Mutations at the interface between a helical minibinder and an SRPBCC family protein

The target is an SRPBCC family protein from Paenibacillus, or possibly one domain of it. The binding site combines a largely nonpolar helical face with a neighbouring patch of loops and strands.

Target sequence: MNISISIDIAAPKEMVFESYIRDSYVMEWSEFVVEYKFKEEEDRECIKRGVTYTRAEEYLGRFVDIQSEIMEYEPNRRVTVKGACEDWEVWTNFQLEQHEPGVMRVTLTHTREVVALWDRISSLVTRWVLRKQLKQELTRLKAFVERRYQNSLKPPEVPEPVEQAESGED

Starting binder, 84 residues: IMALIRLLRRIVRILRRLIKKTKDPAKRKELKQMKKSIFDALMMLLDYAYRQLRRAGNYGSEEDKEIRRIAKEDYDEWDRDEAQ

Modelled complex:
């Protein structure tokens, strides 16, 4: 099974890529990710091919630990992660391309093995749900990154005088 | 989407019964793999329905409670089956 979803993000490539790769950011925008556990804590700040970690996700109040390994890593362009649970393996490719000036196109590809004929019903349901979930997750990434980018363009706020603070109550 | 959830639940139960009646190890393994695939699809569908309700602001609705009850029942049943 191969599912590919694209979305356009109006932000610099470095900011988009960082928001996808850094566990602290992922936990802010993802609906599913709860925790990353790195074998070596140094790897949290130095992602490269061969880095491994456990990614904990939550579904209906139950936690799933996904054993993850970085299989390909090209800064600000692509990353491929192999995720494994007890009986399945999924490969996730994140690809970043410039679509237009100031607009990056993110393409996320999930690859999972499709089993026998009797599995076609479950495969259709799984494909449909995964496609919706990935689209929603990319939409959340987009909103997060574009908000971060717009906030980075703002000057620091000037502290308000306490006595002159306006309330909607009079 | 509830009709599809109910259909997948029925299929899981049918497969459970077939596994208990099947003695051929190869056939039994095949049936267990099928049951796992249908159960995983069911859990994904339930999770999707749950999140759609939350996004729409239907926290604590009757549909929300039903989905959570179904998920608990089916996970408990799965856990018992796997403990054997």
């Amino acid at each position: 099974m191969n599912i590919s979803i694209s979305i356009d993000i109006a932000a610099p490539k470095e900011m988009v890529f960082e928001s996808y790769i850094r566990d602290s950011y992922v936990m802010e925008w993802s609906e599913f990710v709860v925790e990353y556990k790195f074998k070596e804590e140094e790897d949290r700040e130095c992602i490269k091919r061969g880095v491994t970690y456990t990614r904990a996700e939550e579904y209906l109040g139950r936690f799933v630990d996904i054993q993850s390994e970085i299989m390909e890593y090209e800064p600000n362009r692509r990353v491929t992660v192999k995720g494994a649970c007890e009986d399945w393996e999924v490969w996730t490719n994140f690809q970043l391309e410039q679509h237009e000036p100031g607009v990056m196109r993110v393409t996320l590809t999930h690859t999972r093995e499709v089993v026998a004929l009797w599995d076609r019903i479950s495969s259709l349901v799984t494909r449909w749900v995964l496609r919706k979930q990935l689209k929603q997750e990319l939409t959340r990434l987009k909103a997060f990154v574009e908000r971060r980018y717009q906030n980075s363009l703002k000057p620091p706020e000037v502290p308000e005088p306490v006595e002159q603070a306006e309330s909607g109550e009079d | 989407i509830m009709a599809l959830i109910r259909l997948l639940r029925r299929i899981v139960r049918i497969l459970r019964r077939l596994i208990k009646k099947t003695k051929d190890p190869a056939k039994r393994k095949e049936l267990k793999q099928m049951k796992k695939s249908i159960f995983d699809a069911l859990m994904m569908l339930l999770d999707y329905a749950y999140r759609q309700l939350r996004r729409a602001g239907n926290y604590g609705s009757e549909e929300d409670k039903e989905i959570r009850r179904i998920a608990k029942e089916d996970y408990d049943e799965w856990d018992r089956d796997e403990a054997q």

The target's helical face includes I121, S122, V125, T126, W128, V129, L130, K132, Q133 and Q136, preceded by loop residues W118 and D119. The neighbouring patch includes E31, F32, E58, Y59, L60 and R62. The binder lays its second helix along this site, flanked by its first and third.

Computation alone supplies the structures and decides whether a mutation helps, harms or preserves binding. Each mutant carries two binder mutations and is compared with the baseline, the best design up to that point.

1. L4Y and M34A alter a first-helix leucine resting on target V125 and a second-helix methionine touching target W118. Predicted affinity decreases. A34 still reaches W118, but Y4 finds no stable partner. The loss of a nonpolar contact with V125 is a plausible cause, although shortening the methionine may also contribute.

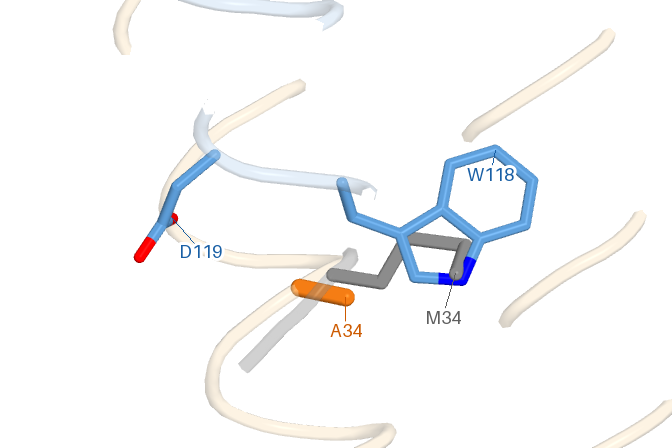
M34A is shown beside target W118 and D119, with the old side chain gray, the new one orange and target residues blue. The close-ups each come from a single predicted structure, whose polar contacts are dashed; the text counts only contacts that most of the models share.

2. D47R replaces a second-helix aspartate that lies against target Y59 and L60 and hydrogen-bonds to the L60 backbone, while Y75P replaces a third-helix tyrosine touching target R62. The mutant falls far behind in the prediction, and cannot be placed reliably on the target. Arginine reverses the charge and cannot accept a hydrogen bond as aspartate does, and proline tends to break helices, so either could be responsible.

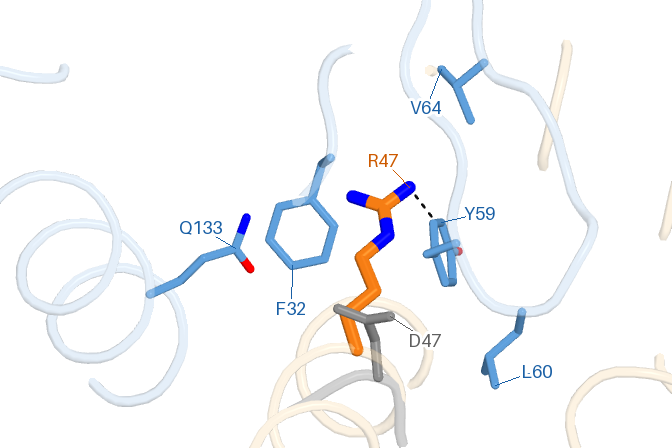
D47R is shown with target F32, Y59, L60 and Q133.

3. E30I and A41V both fall in the second helix, where E30 meets target W118 and A41 sits against target S122 and V125. The pair is predicted to weaken binding. I30 only grazes W118, and V41 keeps V125 but loses S122. Binder L4 and I38 also lose their contacts, suggesting that the branched valine props the two surfaces apart.

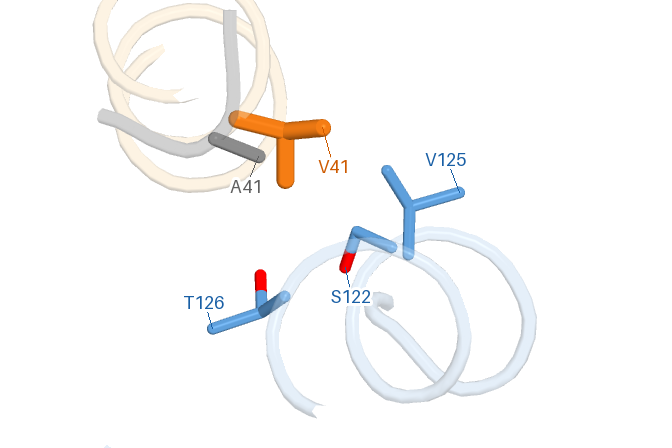
A41V is shown with target S122, V125 and T126.

4. A41L and D47L put leucine in place of the alanine facing target S122 and V125 and the aspartate bonded to the target L60 backbone. Predicted affinity is much lower. L41 retains only V125, and binder L4 and I38 again disengage. L47 touches target F32, Y59 and L60 but cannot form the hydrogen bond. Binder R51 trades its bond to the target E31 backbone for a salt bridge with E31 and a bond to Q136. These gains apparently cannot offset crowding at 41, the missing bond at 47, or both.

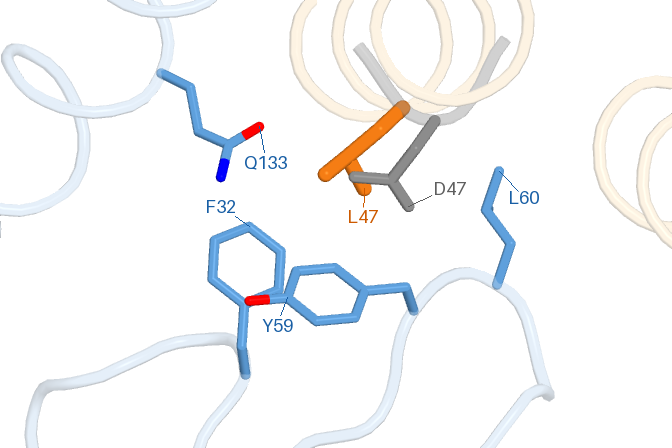
D47L is shown with target F32, Y59, L60 and Q133.

5. S37K and M44K change two second-helix residues: a serine hydrogen-bonded to target D119 and a methionine nestled among target T126, V129 and L130. This mutant is far inferior by the score, and the model yields no trustworthy complex. Burying a charge in the mostly nonpolar surroundings of position 44 is probably costly, though K37 may share the blame.

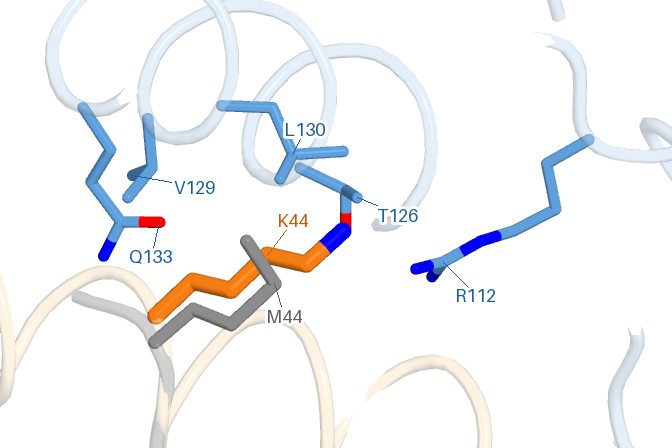
M44K is shown near target T126, V129 and L130, with the mutant laid onto the earlier design's pose.

6. L8M alters a first-helix contact with target V125, and A41G removes the methyl group facing target S122 and V125. The mutant comes out behind in the prediction. M8 preserves its contact and the backbone of binder S37 gains a hydrogen bond to target S122, but G41 hardly reaches the target. Glycine probably leaves a gap and makes the helix less stable.

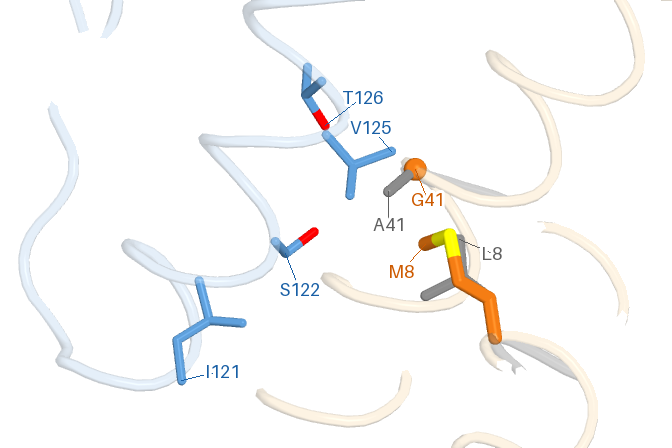
A41G and L8M are shown with target I121, S122, V125 and T126.

7. E30D shortens the glutamate touching target W118, and L46N makes polar a second-helix leucine that only skims target L60. Predicted affinity is lower. D30 has no consistent contact, whereas N46 still skims L60 and binder D47 gains a hydrogen bond to target Q133. Losing W118 may matter, as may the poorer helix-forming tendency of both new residues.

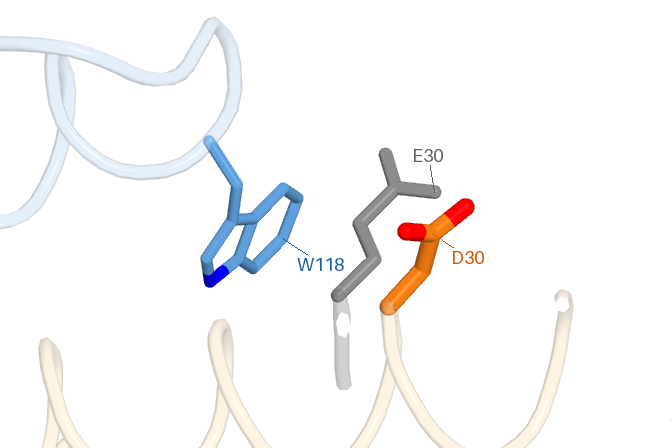
E30D is shown beside target W118.

8. Q33L replaces a second-helix glutamine touching target W118, and Y75F removes the hydroxyl from the tyrosine against target R62. Predicted affinity is essentially unchanged, so the baseline stays. L33 drifts out of contact, F75 touches target L60 as well as R62, and binder S37 bonds to target S122. Unless opposing effects cancel, neither the glutamine nor the hydroxyl contributes much.

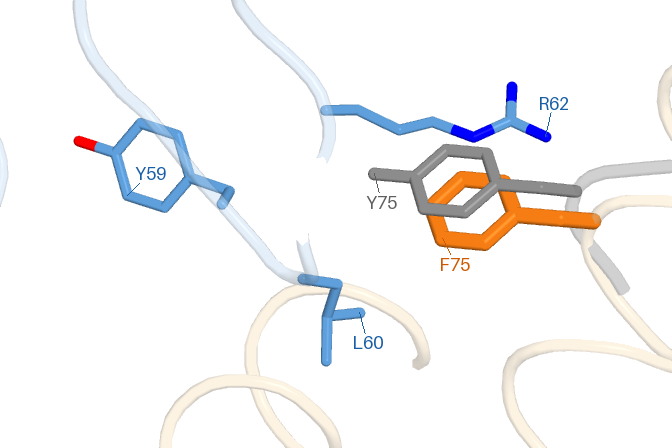
Y75F is shown with target Y59, L60 and R62.

9. I38N changes the second-helix isoleucine resting against target S122, and Y75R changes the tyrosine beside target R62. The mutant is superior by the score and becomes the baseline, with both mutations carried forward. N38 keeps S122 and adds a hydrogen bond to target D119. Binder I11 gains target I121, while binder A71 loses target L60. An amide plausibly suits the polar S122 and D119 better than a hydrocarbon does. R75 touches R62 despite their like charges, so the contacts offer no clear benefit there, and neither mutation can be credited alone.

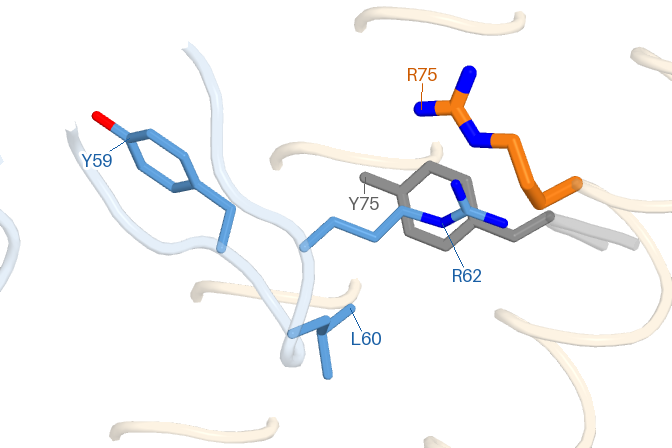
Y75R is shown with target Y59, L60 and R62.

10. A41F enlarges the alanine against target S122 and V125, while R55K replaces a second-helix arginine that forms a salt bridge with target E31 and touches Q136. Predicted affinity decreases sharply, and no dependable binding arrangement emerges. Lysine preserves the charge, so the likelier cause is an aromatic ring forced into a space fitted to a methyl group.

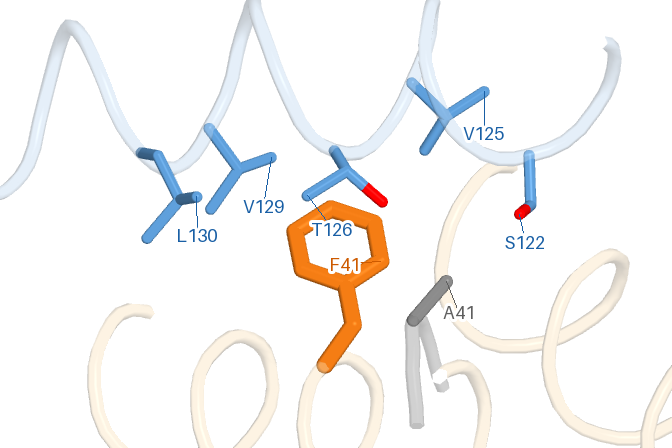
A41F is shown with target S122, V125, T126, V129 and L130.

11. Y48A truncates the second-helix tyrosine lying against target W128 and K132, and R75K changes the arginine next to target R62. The prediction puts this mutant behind the baseline. K75 still meets R62, but A48 merely brushes target V129. Binder L4 loses target V125, while binder R51 gains contact with target E31. The missing ring, which covered the tryptophan and the lysine chain, probably accounts for much of the loss.

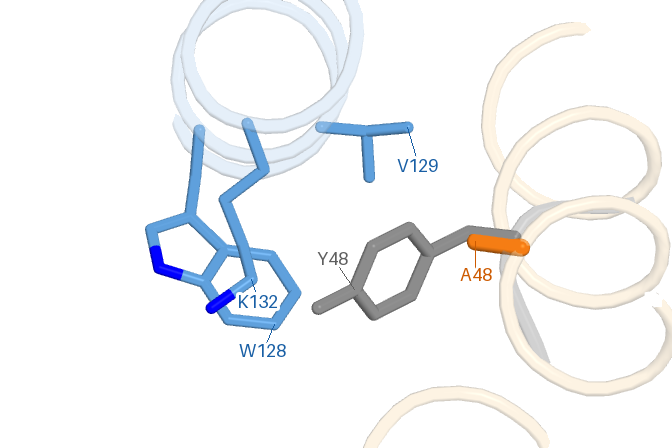
Y48A is shown with target W128, V129 and K132.

12. A41I again changes the alanine facing target S122 and V125. R51Y replaces a second-helix arginine that touches target F32 and hydrogen-bonds to the backbones of E31 and E58. The combination is predicted to weaken binding greatly, and the binder's position becomes uncertain. Isoleucine probably crowds the helical face, and tyrosine cannot reproduce arginine's several hydrogen-bond donors.

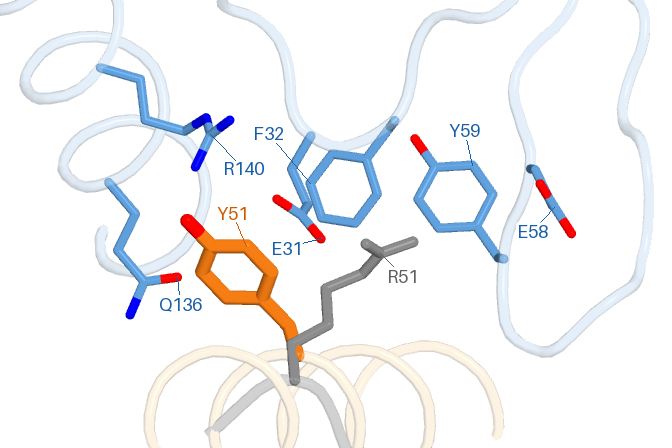
R51Y is shown with target E31, F32, E58, Y59 and Q136.

13. N38L replaces the asparagine bonded to target D119, and R51T the arginine bonded to the target E31 and E58 backbones. The mutant is markedly inferior by the score. L38 touches D119 and S122 without a hydrogen bond, and T51 makes only glancing contacts. Binder D47 loses its bond to target L60, binder I11 leaves target I121, and binder R55 approaches the like-charged target R140. New bonds from binder S37 and Q52 evidently do not compensate. Even with A41 intact, then, losing these polar anchors appears costly.

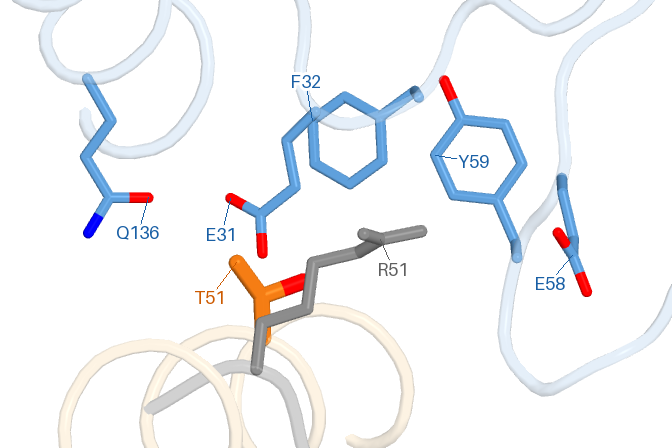
R51T is shown with target E31, F32, E58, Y59 and Q136.

14. Y50R changes a second-helix tyrosine touching target L60, and R55H changes the arginine paired with target E31. Predicted affinity increases, and both mutations enter the new baseline. H55 touches E31 and hydrogen-bonds to it, whereas R50 has no lasting target contact. Binder L46, Y48 and R51 gain contacts with target L60, V129 and E31, respectively. The helix may be settling more closely, with histidine satisfying E31 while bringing less positive charge near target R140, but the two effects cannot be separated.

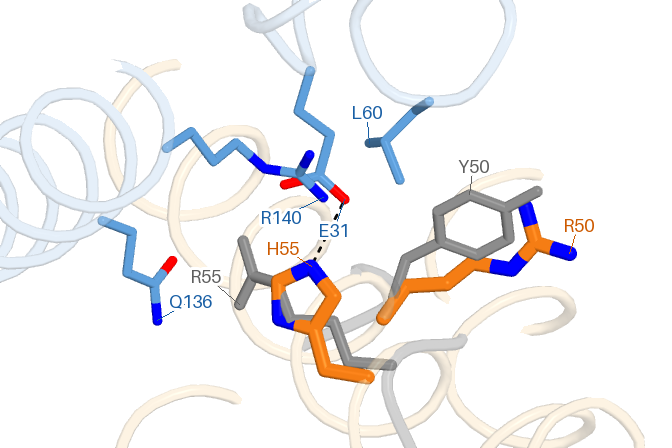
R55H and Y50R are shown with target E31, L60, Q136 and R140.

15. A41F and M44I alter neighbouring helical turns, the alanine against target S122 and V125 and the methionine among target T126, V129 and L130. Predicted affinity is far lower, with no credible placement of the binder. Phenylalanine at 41 has now given this result with two different partners, which points to steric crowding, although I44 may add to it.

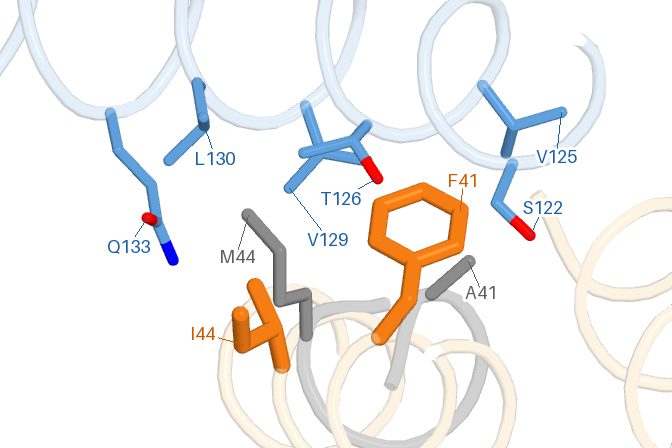
A41F and M44I are shown with target S122, V125, T126, V129 and L130.

16. A41V and M44I change the same two residues facing the target helix, this time with valine at 41. The mutant comes out far behind in the prediction. V41 touches target S122 and V125, but I44 keeps only V129 of the methionine's three partners. Binder L8 and I11 lose the target, though Y48 gains target Q133. Both new side chains branch next to the backbone, which probably hinders close approach of the helices.

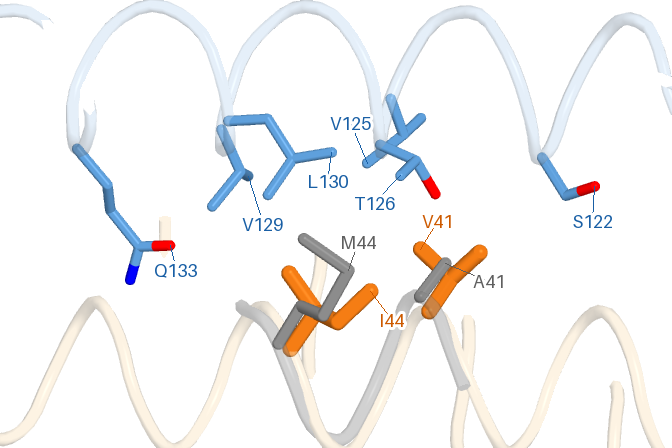
A41V and M44I are shown with target S122, V125, T126, V129 and L130.

17. S37Y replaces the serine, now hydrogen-bonded to target S122, and M44L replaces the methionine contacting target T126, V129 and L130. The mutant is about level by the score, and the baseline is retained. L44 keeps all three contacts, and Y37 touches target V115 instead of bonding to S122. Binder R50 gains target L60, while A41 loses target V125. Leucine, which branches farther out than isoleucine, seems to preserve the methionine's reach.

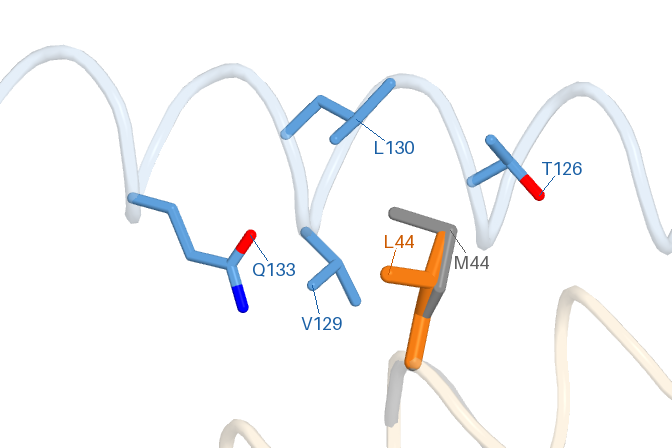
M44L is shown with target T126, V129, L130 and Q133.

The best design overall is mutant 14, which carries I38N, Y50R, R55H and Y75R. It has a confidently modelled interface and higher predicted affinity than the starting binder.

Final sequence: IMALIRLLRRIVRILRRLIKKTKDPAKRKELKQMKKSNFDALMMLLDYARRQLRHAGNYGSEEDKEIRRIAKEDRDEWDRDEAQ

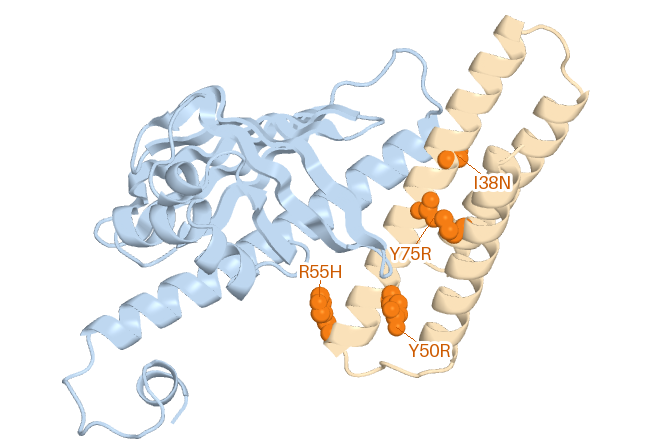
The final complex is shown with the target pale blue, the binder pale orange and the side chains that differ from the start as orange spheres.

Although every mutation was assessed in a pair, the predictions favor a consistent pattern, carried mainly by the binder's second helix. Against the target's helical face, they favor alanine at 41, methionine or leucine at 44, and an aromatic ring at 48 to cover W128, V129 and K132. Nonpolar binder residues 4, 8 and 11 support this core through target V125 and I121.

On either side, the predictions favor polar anchors: asparagine at 38 for target D119, aspartate at 47 for the L60 backbone, and arginine at 51 for the E31 and E58 backbones. Histidine at 55, bonded to target E31, is favored in combination with arginine at 50. Binder positions 33, 37 and 75 appear more permissive. The changes to avoid, by these predictions, are glycine or anything larger than alanine at 41, lysine or isoleucine at 44, proline within a helix, and substitutions that give up the hydrogen bonds at 38, 47 and 51.